Side-chain swaps in an antibody Fv designed against an ArsR/SmtB family regulator

The target is an ArsR/SmtB family metalloregulator, a transcription factor from Actinomycetota. Its modelled binding site spans helices, strands and connecting loops, and mixes acidic, basic and nonpolar side chains.

Target sequence: MPENVERRPRRVGARSAPALAAEGRPQIHRVKAEFFRAIGHPVRVRILELLRDGERSVGDLQAALTIDSSGTSQHLGALRKQGLLESRREGTSVYYRVKDPRTFQLLEVARQILTGHFEDHQAILGELSRTEPSSPRGKDGK

Starting Fv: VH: QVQLQESGPGLVKPSQTLSLTCSFSGFSLSTSGVGVGWIRQPSGKGLEWLAHITNKDNKDYNPSLKSRLTISKDTSKNQVSLKITSVTAADTAVYFCAHLGAYPYQFQYWGQGTLVTVSS VL: DIQMTQSTSSLSASVGDRVTITCRASQSIGYDFNWYQQKPGKAVKLLIYYALLLQSGVPSRFSGSGSGTDYTLTISSLQQEDFATYFCQQGYDPPLTFGQGTKLEIK

Predicted structure:
């Protein structure tokens, strides 16, 4: 059933802050671990990458991922629960975007770390190294 | 490669209607999440957003000029048009059209601009 | 309406300098913020979108920072070709609004 047309409210995320740990202090390593666990799935990394250039509808994401609607919704829900995505409704369509663009900076750092670890003669790593700035001259670290 | 080009009359007399056309290539207004906007810049002054139209024919107008503005698209011709009625000298400016990306609203690619002078 | 304020209208610097240009929004707009470069005789160019992300083809000496109401464009080592006027823009809600511009004059 279509919802009433919403006036332009702000986009809604899952939560603005995580619940704090016992003892009245945040257990930062536990909070960080749950955050990385939410990202640590190939489909969810793909979803974040597909959202780099702006919001996409659930249908567009579903088509690009070539998975069913139930699987797409589960992965989007997991990311939204951890505050990585926010959504808005327009008519019968739901659109998602990354709530904080620093998420993309994190993914880029991850790519750089992986490229540095695998710059030897492996085919995939060789192609990754060719799409990055070259290592400093005379010091390769490989 | 995305390209946009503005065309307009160059000179318009006060009280007349200014008509501008944006012709573009490298993208289509049938594509989801895409729009075209119009921005103007009077000589020596800043940028003023006028209006935009999206692939779904959603339109937004600068409220300070809303009663004088009409934006429309022709998807098959890859064109967007803007009309400004009842022009005055205050409408003398360089007019740009630009590719509009969705959320955040961003003007990713711009035309070179066309100067329109309102003078007797 | 959301007003965008660039407190400095003109800034002079030398090649090689680190330059910062600031912009303030009249209300919180999160990361829905962009930076543009305008050179005479050239099309306006998007530099930074979503406050922090570098547009394709833009040199890495450009970077954006900030969120909420306060934003900064940084040029880490100024080049001769960076002489231009820089505009901020809020992408949060129409009417879309720009700062008045900061003209960067090189030496």
């Amino acid at each position: 059933m279509p919802e009433n047309v919403e006036r332009r409210p702000r986009r809604v995320g899952a939560r603005s802050a995580p619940a704090l740990a016992a003892e009245g202090r945040p257990q930062i390593h536990r909070v960080k671990a749950e955050f990385f666990r939410a990202i640590g799935h190939p489909v969810r990394v793909r979803i974040l990458e597909l959202l780099r250039d702006g919001e996409r509808s659930v249908g567009d994401l579903q088509a690009a991922l070539t998975i069913d609607s139930s699987g797409t919704s589960q992965h989007l829900g997991a990311l939204r629960k951890q505050g990585l995505l926010e959504s808005r409704r327009e008519g019968t369509s739901v659109y998602y975007r990354v709530k904080d663009p620093r998420t993309f900076q994190l993914l880029e750092v991850a790519r750089q770390i992986l490229t540095g670890h695998f710059e030897d003669h492996q085919a995939i790593l060789g192609e990754l190294s060719r799409t990055e700035p070259s290592s400093p001259r005379g010091k390769d670290g490989k | 490669q995305v390209q946009l080009q503005e065309s307009g009359p160059g000179l318009v007399k006060p009280s007349q209607t200014l008509s501008l056309t944006c012709s573009f290539s490298g993208f289509s207004l049938s594509t989801s999440g895409v729009g075209v906007g119009w921005i103007r810049q009077p000589s020596g002054k800043g940028l003023e957003w006028l209006a935009h139209i999206t692939n779904k024919d959603n339109k937004d107008y600068n409220p300070s000029l809303k009663s004088r503005l009409t934006i429309s698209k022709d998807t098959s011709k890859n064109q967007v048009s803007l009309k400004i009625t009842s022009v005055t000298a205050a409408d003398t400016a360089v007019y740009f059209c630009a590719h509009l990306g969705a959320y955040p609203y961003q003007f990713q690619y711009w035309g070179q601009g066309t100067l329109v002078t309102v003078s007797s | 309406d959301i007003q965008m304020t660039q407190s400095t209208s003109s800034l002079s610097a030398s090649v090689g300098d680190r330059v910062t240009i600031t912009c303030r929004a009249s209300q919180s707009i999160g990361y829905d913020f962009n930076w543009y470069q305008q050179k005479p005789g050239k099309a306006v160019k998007l530099l930074i979108y979503y406050a922090l992300l570098l547009q394709s083809g833009v040199p890495s000496r450009f970077s954006g920072s900030g969120s909420g109401t306060d934003y900064t464009l940084t040029i880490s080592s100024l080049q001769q070709e960076d002489f231009a006027t820089y505009f901020c823009q809020q992408g949060y809600d129409p009417p879309l609004t720009f700062g008045q511009g900061t003209k960067l004059e090189i030496k």

All structures and binding outcomes described here are computed by a model, and none is measured. Numbering is sequential along each chain. Binder residues are marked VH or VL, and unmarked numbered residues belong to the target.

The first mutant carries VH Gly33Thr in CDR-H1, where the glycine has no stable contact with the target. It is a better predicted binder than the starting design and becomes the running best. The threonine rests against Tyr95 and the pose shifts: VH Ala102 meets Gly54, while VH Tyr103 leaves Glu55 to lie against Asp53 and hydrogen-bond to the Leu51 backbone. Filling space beside Tyr95 probably helps, although the rearrangement may also contribute.

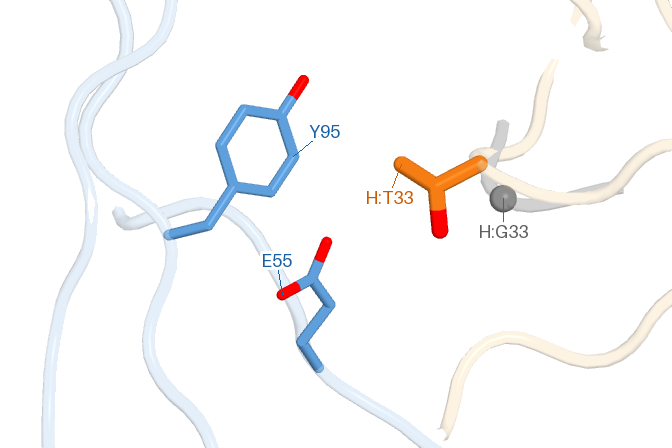
VH Gly33Thr is shown with Glu55 and Tyr95, with the old residue in gray, the new in orange and the target's in blue. Throughout, dashed lines are the polar contacts of just the one model drawn; the text counts only contacts that most of the models share.

VL Asp32Pro replaces a CDR-L1 aspartate that forms a salt bridge with Arg97. The result is a far poorer predicted binder, which cannot be placed reliably on the target. Losing the charge pair is a likely cause, and proline may also distort the loop.

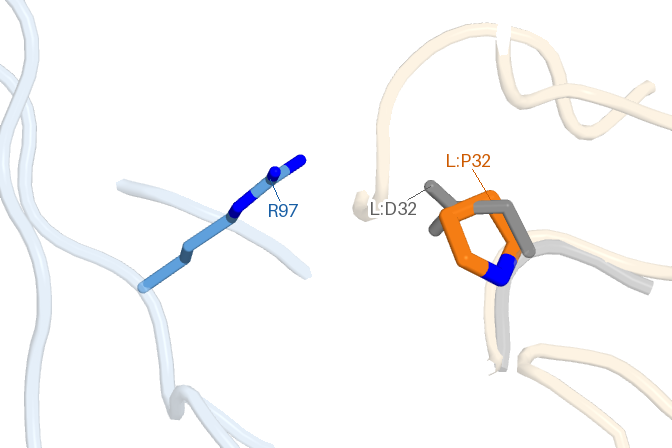
VL Asp32Pro is shown with Arg97.

The neighbouring swap, VL Tyr31Asp, removes a tyrosine that lies against Asp100 and Pro101 and hydrogen-bonds to Arg102. This mutant is a far poorer predicted binder than the running best and has no dependable pose. Aspartate presumably covers less surface than the ring and brings negative charge near Asp100.

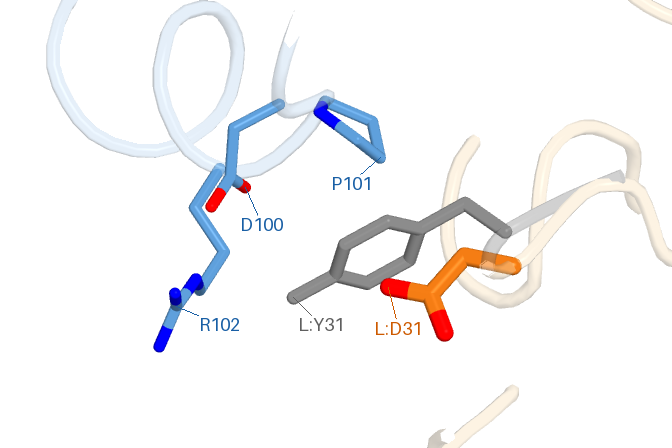
VL Tyr31Asp is laid onto the earlier design's pose, with Asp100, Pro101 and Arg102.

In CDR-L2, VL Tyr50Asn changes a residue that rests on Arg97 and Pro101 and hydrogen-bonds to the backbone of Val98 and Lys99. A poorer predicted binder results. Asparagine keeps only the Pro101 contact, apparently being too short to reach the rest. The pose also shifts: VH Thr33 leaves Tyr95, VH Tyr103 trades Leu51 and Asp53 for Glu55, and VH Ser32 gains a hydrogen bond to Asp60.

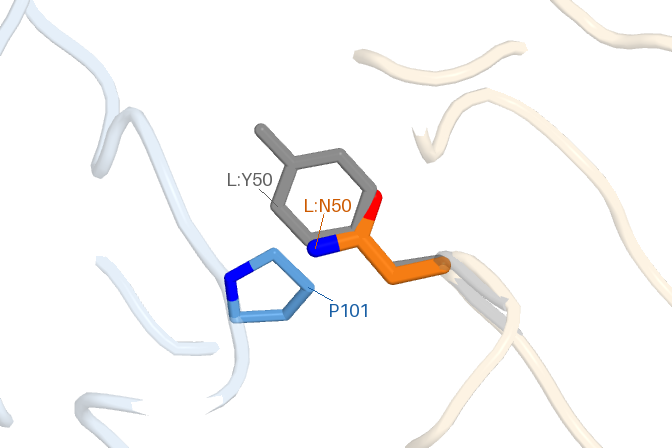
VL Tyr50Asn is shown with Pro101, the old binder laid onto the new pose.

VL Tyr50Glu puts an acid in place of the same ring, which spans Arg97, Pro101 and the backbone between them. The mutant is a far poorer predicted binder, and no trustworthy pose emerges. Although glutamate could in principle pair with Arg97, both swaps here suggest that the broad ring and its hydroxyl matter more.

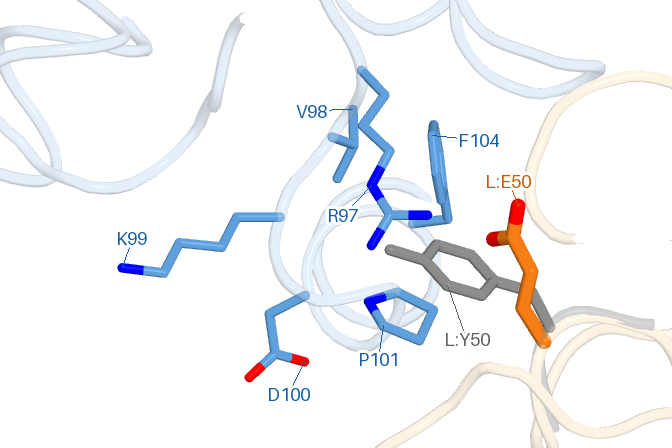
VL Tyr50Glu is laid onto the earlier design's pose, with Arg97 through Pro101 and Phe104.

VL Leu52Val shortens a CDR-L2 side chain that touches Pro101, Arg102 and Gln105. Compared with the running best, it is a poorer predicted binder. Valine retains Pro101 and Gln105 but loses Arg102, so the extra reach of leucine seems useful.

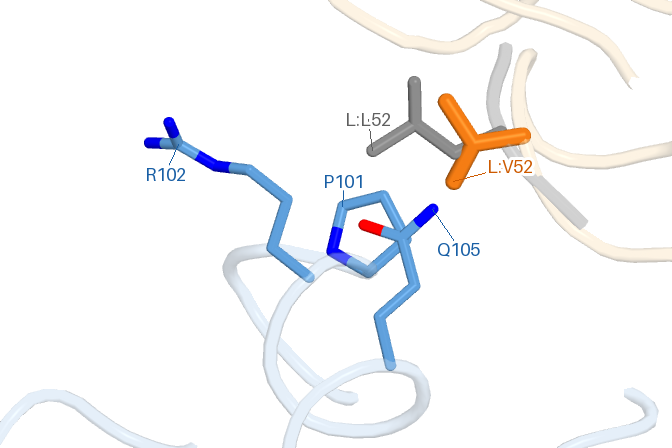
VL Leu52Val is shown with Pro101, Arg102 and Gln105.

In CDR-H3, VH Tyr103Arg replaces a tyrosine that hydrogen-bonds to the Leu51 backbone and contacts Arg52, Asp53, Gly54 and Arg97. This gives a better predicted binder, and the swap is carried forward alongside VH Gly33Thr. In a shifted pose, the arginine lies against Glu55 and Arg88, and its backbone hydrogen-bonds to that of Glu55. VL Tyr50 gains contact with Phe104 but loses its bond to the Lys99 backbone, and VL Tyr49 loses its bond to the Arg52 backbone. The new backbone pairing and packing may outweigh both these losses and the nearby positive charges of Arg88 and Arg97.

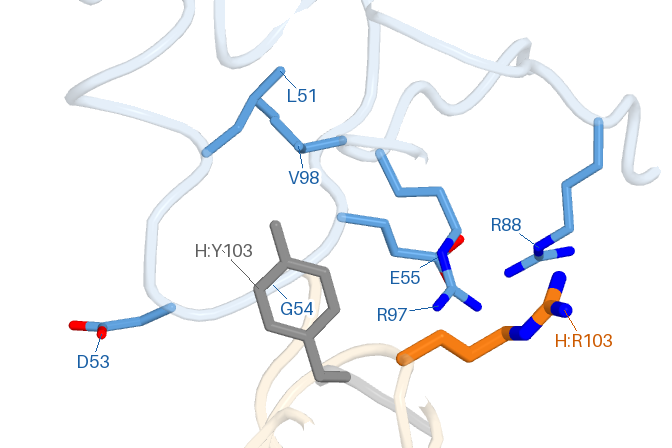
VH Tyr103Arg is shown with Leu51, Asp53, Gly54, Glu55, Arg88, Arg97 and Val98.

VH Pro104Asn alters the adjacent proline, which only grazes Arg97. The mutant is a far poorer predicted binder than the new running best. Asparagine makes no lasting contact, VH Arg103 loses its backbone bond to Glu55, and VL Tyr50 parts from Phe104. The rigid proline probably holds CDR-H3 in a shape that supports those interactions.

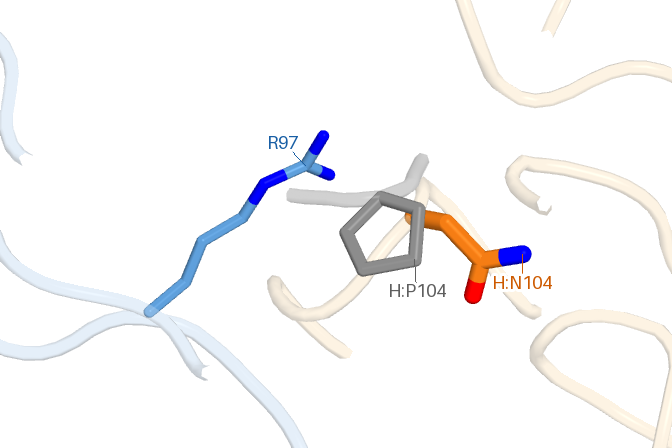
VH Pro104Asn is shown with Arg97.

VL Asp32Tyr exchanges the salt-bridge partner of Arg97 for an aromatic residue, and yields a far poorer predicted binder. The tyrosine both leans on Arg97 and hydrogen-bonds to it, while VH Thr33 gains contact with Arg56. These neutral contacts appear to be no substitute for the charge pair.

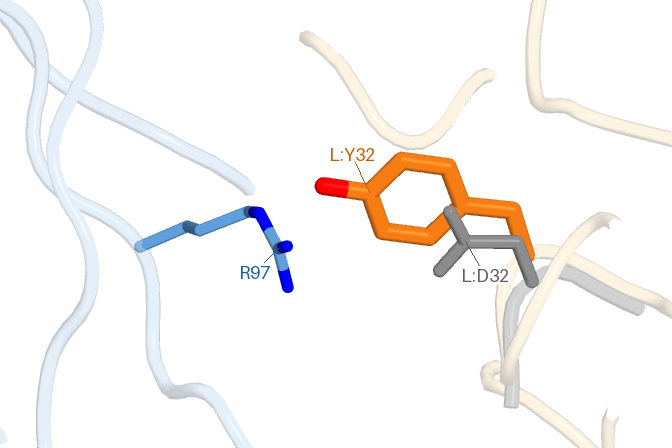
VL Asp32Tyr is shown with Arg97.

VH Gly101Arg adds a long side chain at a CDR-H3 position with no persistent target contact. The mutant is a better predicted binder and takes over as the running best. The arginine lies along Asp53 and Gly54 and hydrogen-bonds to the backbone of Asp53, Gly54 and Glu55. In addition, VH Ser32 meets Tyr95, and VH Thr33 touches Glu55 and bonds to its backbone. Arginine's reach and hydrogen-bond donors probably suit this acidic loop well enough to offset the closeness of Arg56.

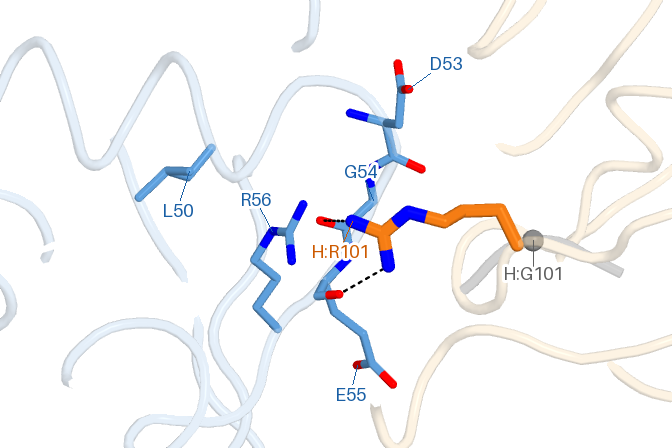
VH Gly101Arg is shown with Leu50, Asp53, Gly54, Glu55 and Arg56.

VL Asp32Arg reverses the charge of the residue paired with Arg97. The outcome is a far poorer predicted binder. The arginine finds a salt bridge with Glu86 but sits near the like charge of Arg97, and VH Arg101 loses its hold on Gly54 and Glu55. Together with the proline and tyrosine mutants, this points to the pairing with Arg97 as the feature that matters.

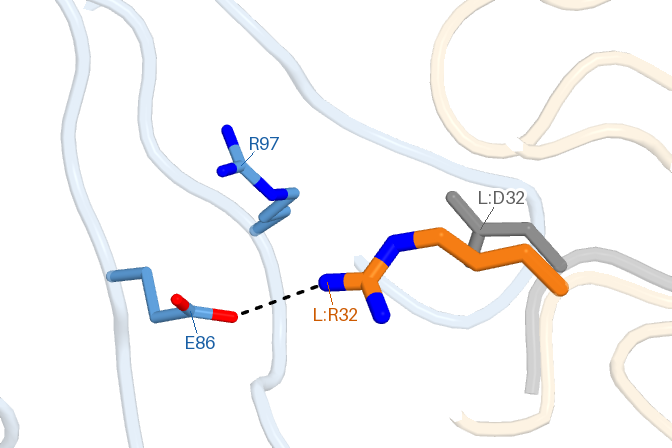
VL Asp32Arg is shown with Glu86 and Arg97.

VL Tyr31Asp is now made on the current running best, again removing the tyrosine that contacts Asp100, Pro101 and Arg102. It is a poorer predicted binder, though the drop is smaller than before. Aspartate touches only Pro101, which supports the idea that it covers too little of this patch. Elsewhere, VH Ala102 and VL Tyr50 gain bonds to the backbones of Glu55 and Lys99, respectively, while VH Arg101 no longer rests on Gly54 and VH Gln108 loses its bond to Asp53.

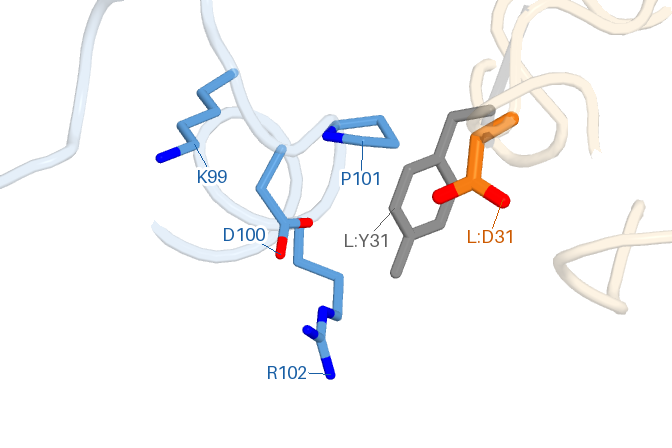
VL Tyr31Asp is shown with Lys99, Asp100, Pro101 and Arg102.

VL Leu54Tyr enlarges a CDR-L2 residue at the edge of contact with Arg52. As a predicted binder the mutant is essentially unchanged, and the swap is not kept. Tyrosine likewise only brushes Arg52, suggesting a peripheral position.

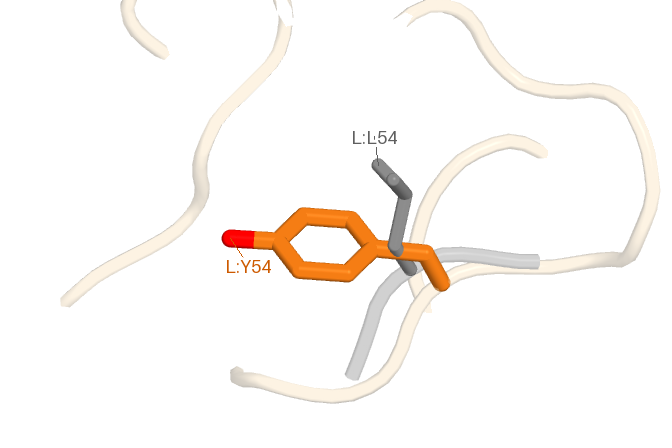
VL Leu54Tyr is shown with no target residue close enough to be drawn.

The framework swap VL Tyr49Lys replaces a tyrosine that hydrogen-bonds to Arg52 and Asp53. It gives a comparable predicted binder, so the running best stands. Lysine forms a salt bridge with Asp53 but approaches the positive Arg52, and the hydrogen bonds from VH Thr33 to Glu55 and from VH Gln108 to Asp53 disappear. The gain and losses plausibly cancel.

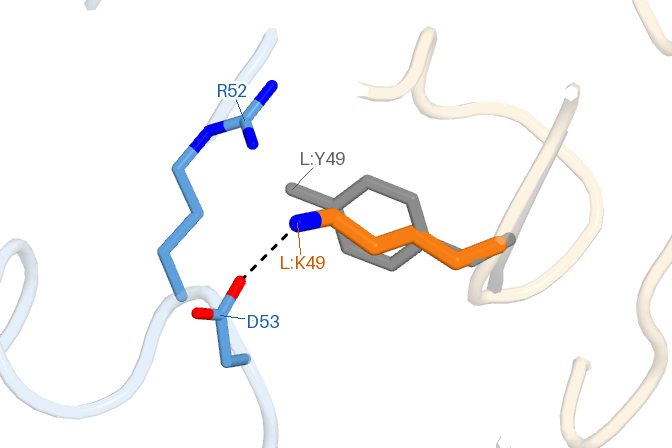
VL Tyr49Lys is shown with Arg52 and Asp53.

VL Leu53Met changes a CDR-L2 leucine seated against Pro101 and Phe104. The mutant is neither a clearly better nor a clearly poorer predicted binder, and it is not carried forward. Methionine keeps the same partners, so either nonpolar side chain seems to serve. At Asp53, VH Arg101 gains a salt bridge while VL Tyr49 exchanges its hydrogen bond for simple packing.

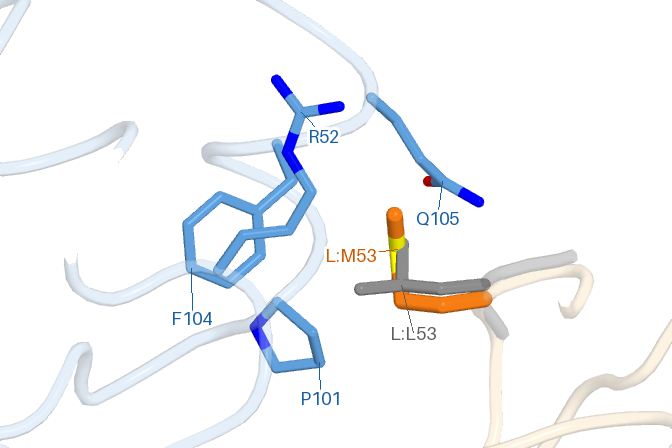
VL Leu53Met is shown with Arg52, Pro101, Phe104 and Gln105.

The best design overall combines VH Gly33Thr, VH Tyr103Arg and VH Gly101Arg with an unchanged VL. It is a far better predicted binder than the starting Fv, and its interface is modelled with confidence.

Final Fv: VH: QVQLQESGPGLVKPSQTLSLTCSFSGFSLSTSTVGVGWIRQPSGKGLEWLAHITNKDNKDYNPSLKSRLTISKDTSKNQVSLKITSVTAADTAVYFCAHLRARPYQFQYWGQGTLVTVSS VL: DIQMTQSTSSLSASVGDRVTITCRASQSIGYDFNWYQQKPGKAVKLLIYYALLLQSGVPSRFSGSGSGTDYTLTISSLQQEDFATYFCQQGYDPPLTFGQGTKLEIK

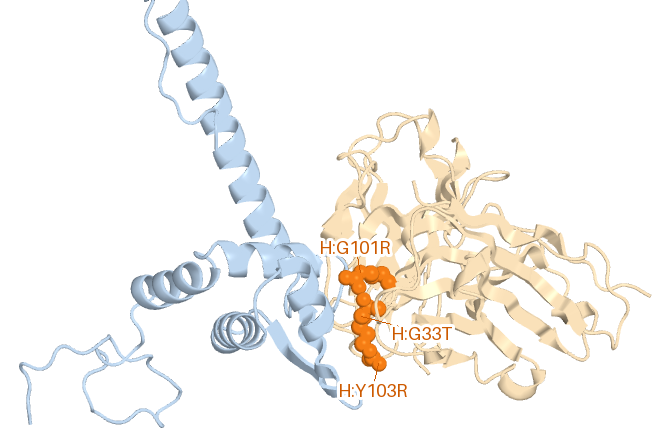
The final complex is shown with the target in pale blue, the binder in pale orange and the side chains that differ from the start as orange spheres.

Against this target, the predictions favor a binder that holds the Arg97 to Gln105 stretch with VL and the Asp53 to Glu55 loop with VH. In VL, they favor an acidic VL Asp32 opposite Arg97, the hydrogen-bonding rings of VL Tyr31 and VL Tyr50 around Pro101, the full length of VL Leu52, and leucine or methionine at VL position 53. In VH, they favor VH Thr33 against Tyr95, VH Arg101 bonded to the loop's backbone, and VH Arg103, which in the final design pairs with Glu55 through both backbone and charge. VH Pro104 is preferred despite its slight contact, probably for loop shape. VL positions 49 and 54 tolerate the swaps tried, without gain. The predictions argue against removing or reversing the charge facing Arg97, trading the tyrosines around Pro101 for smaller polar or acidic residues, and shortening VL Leu52.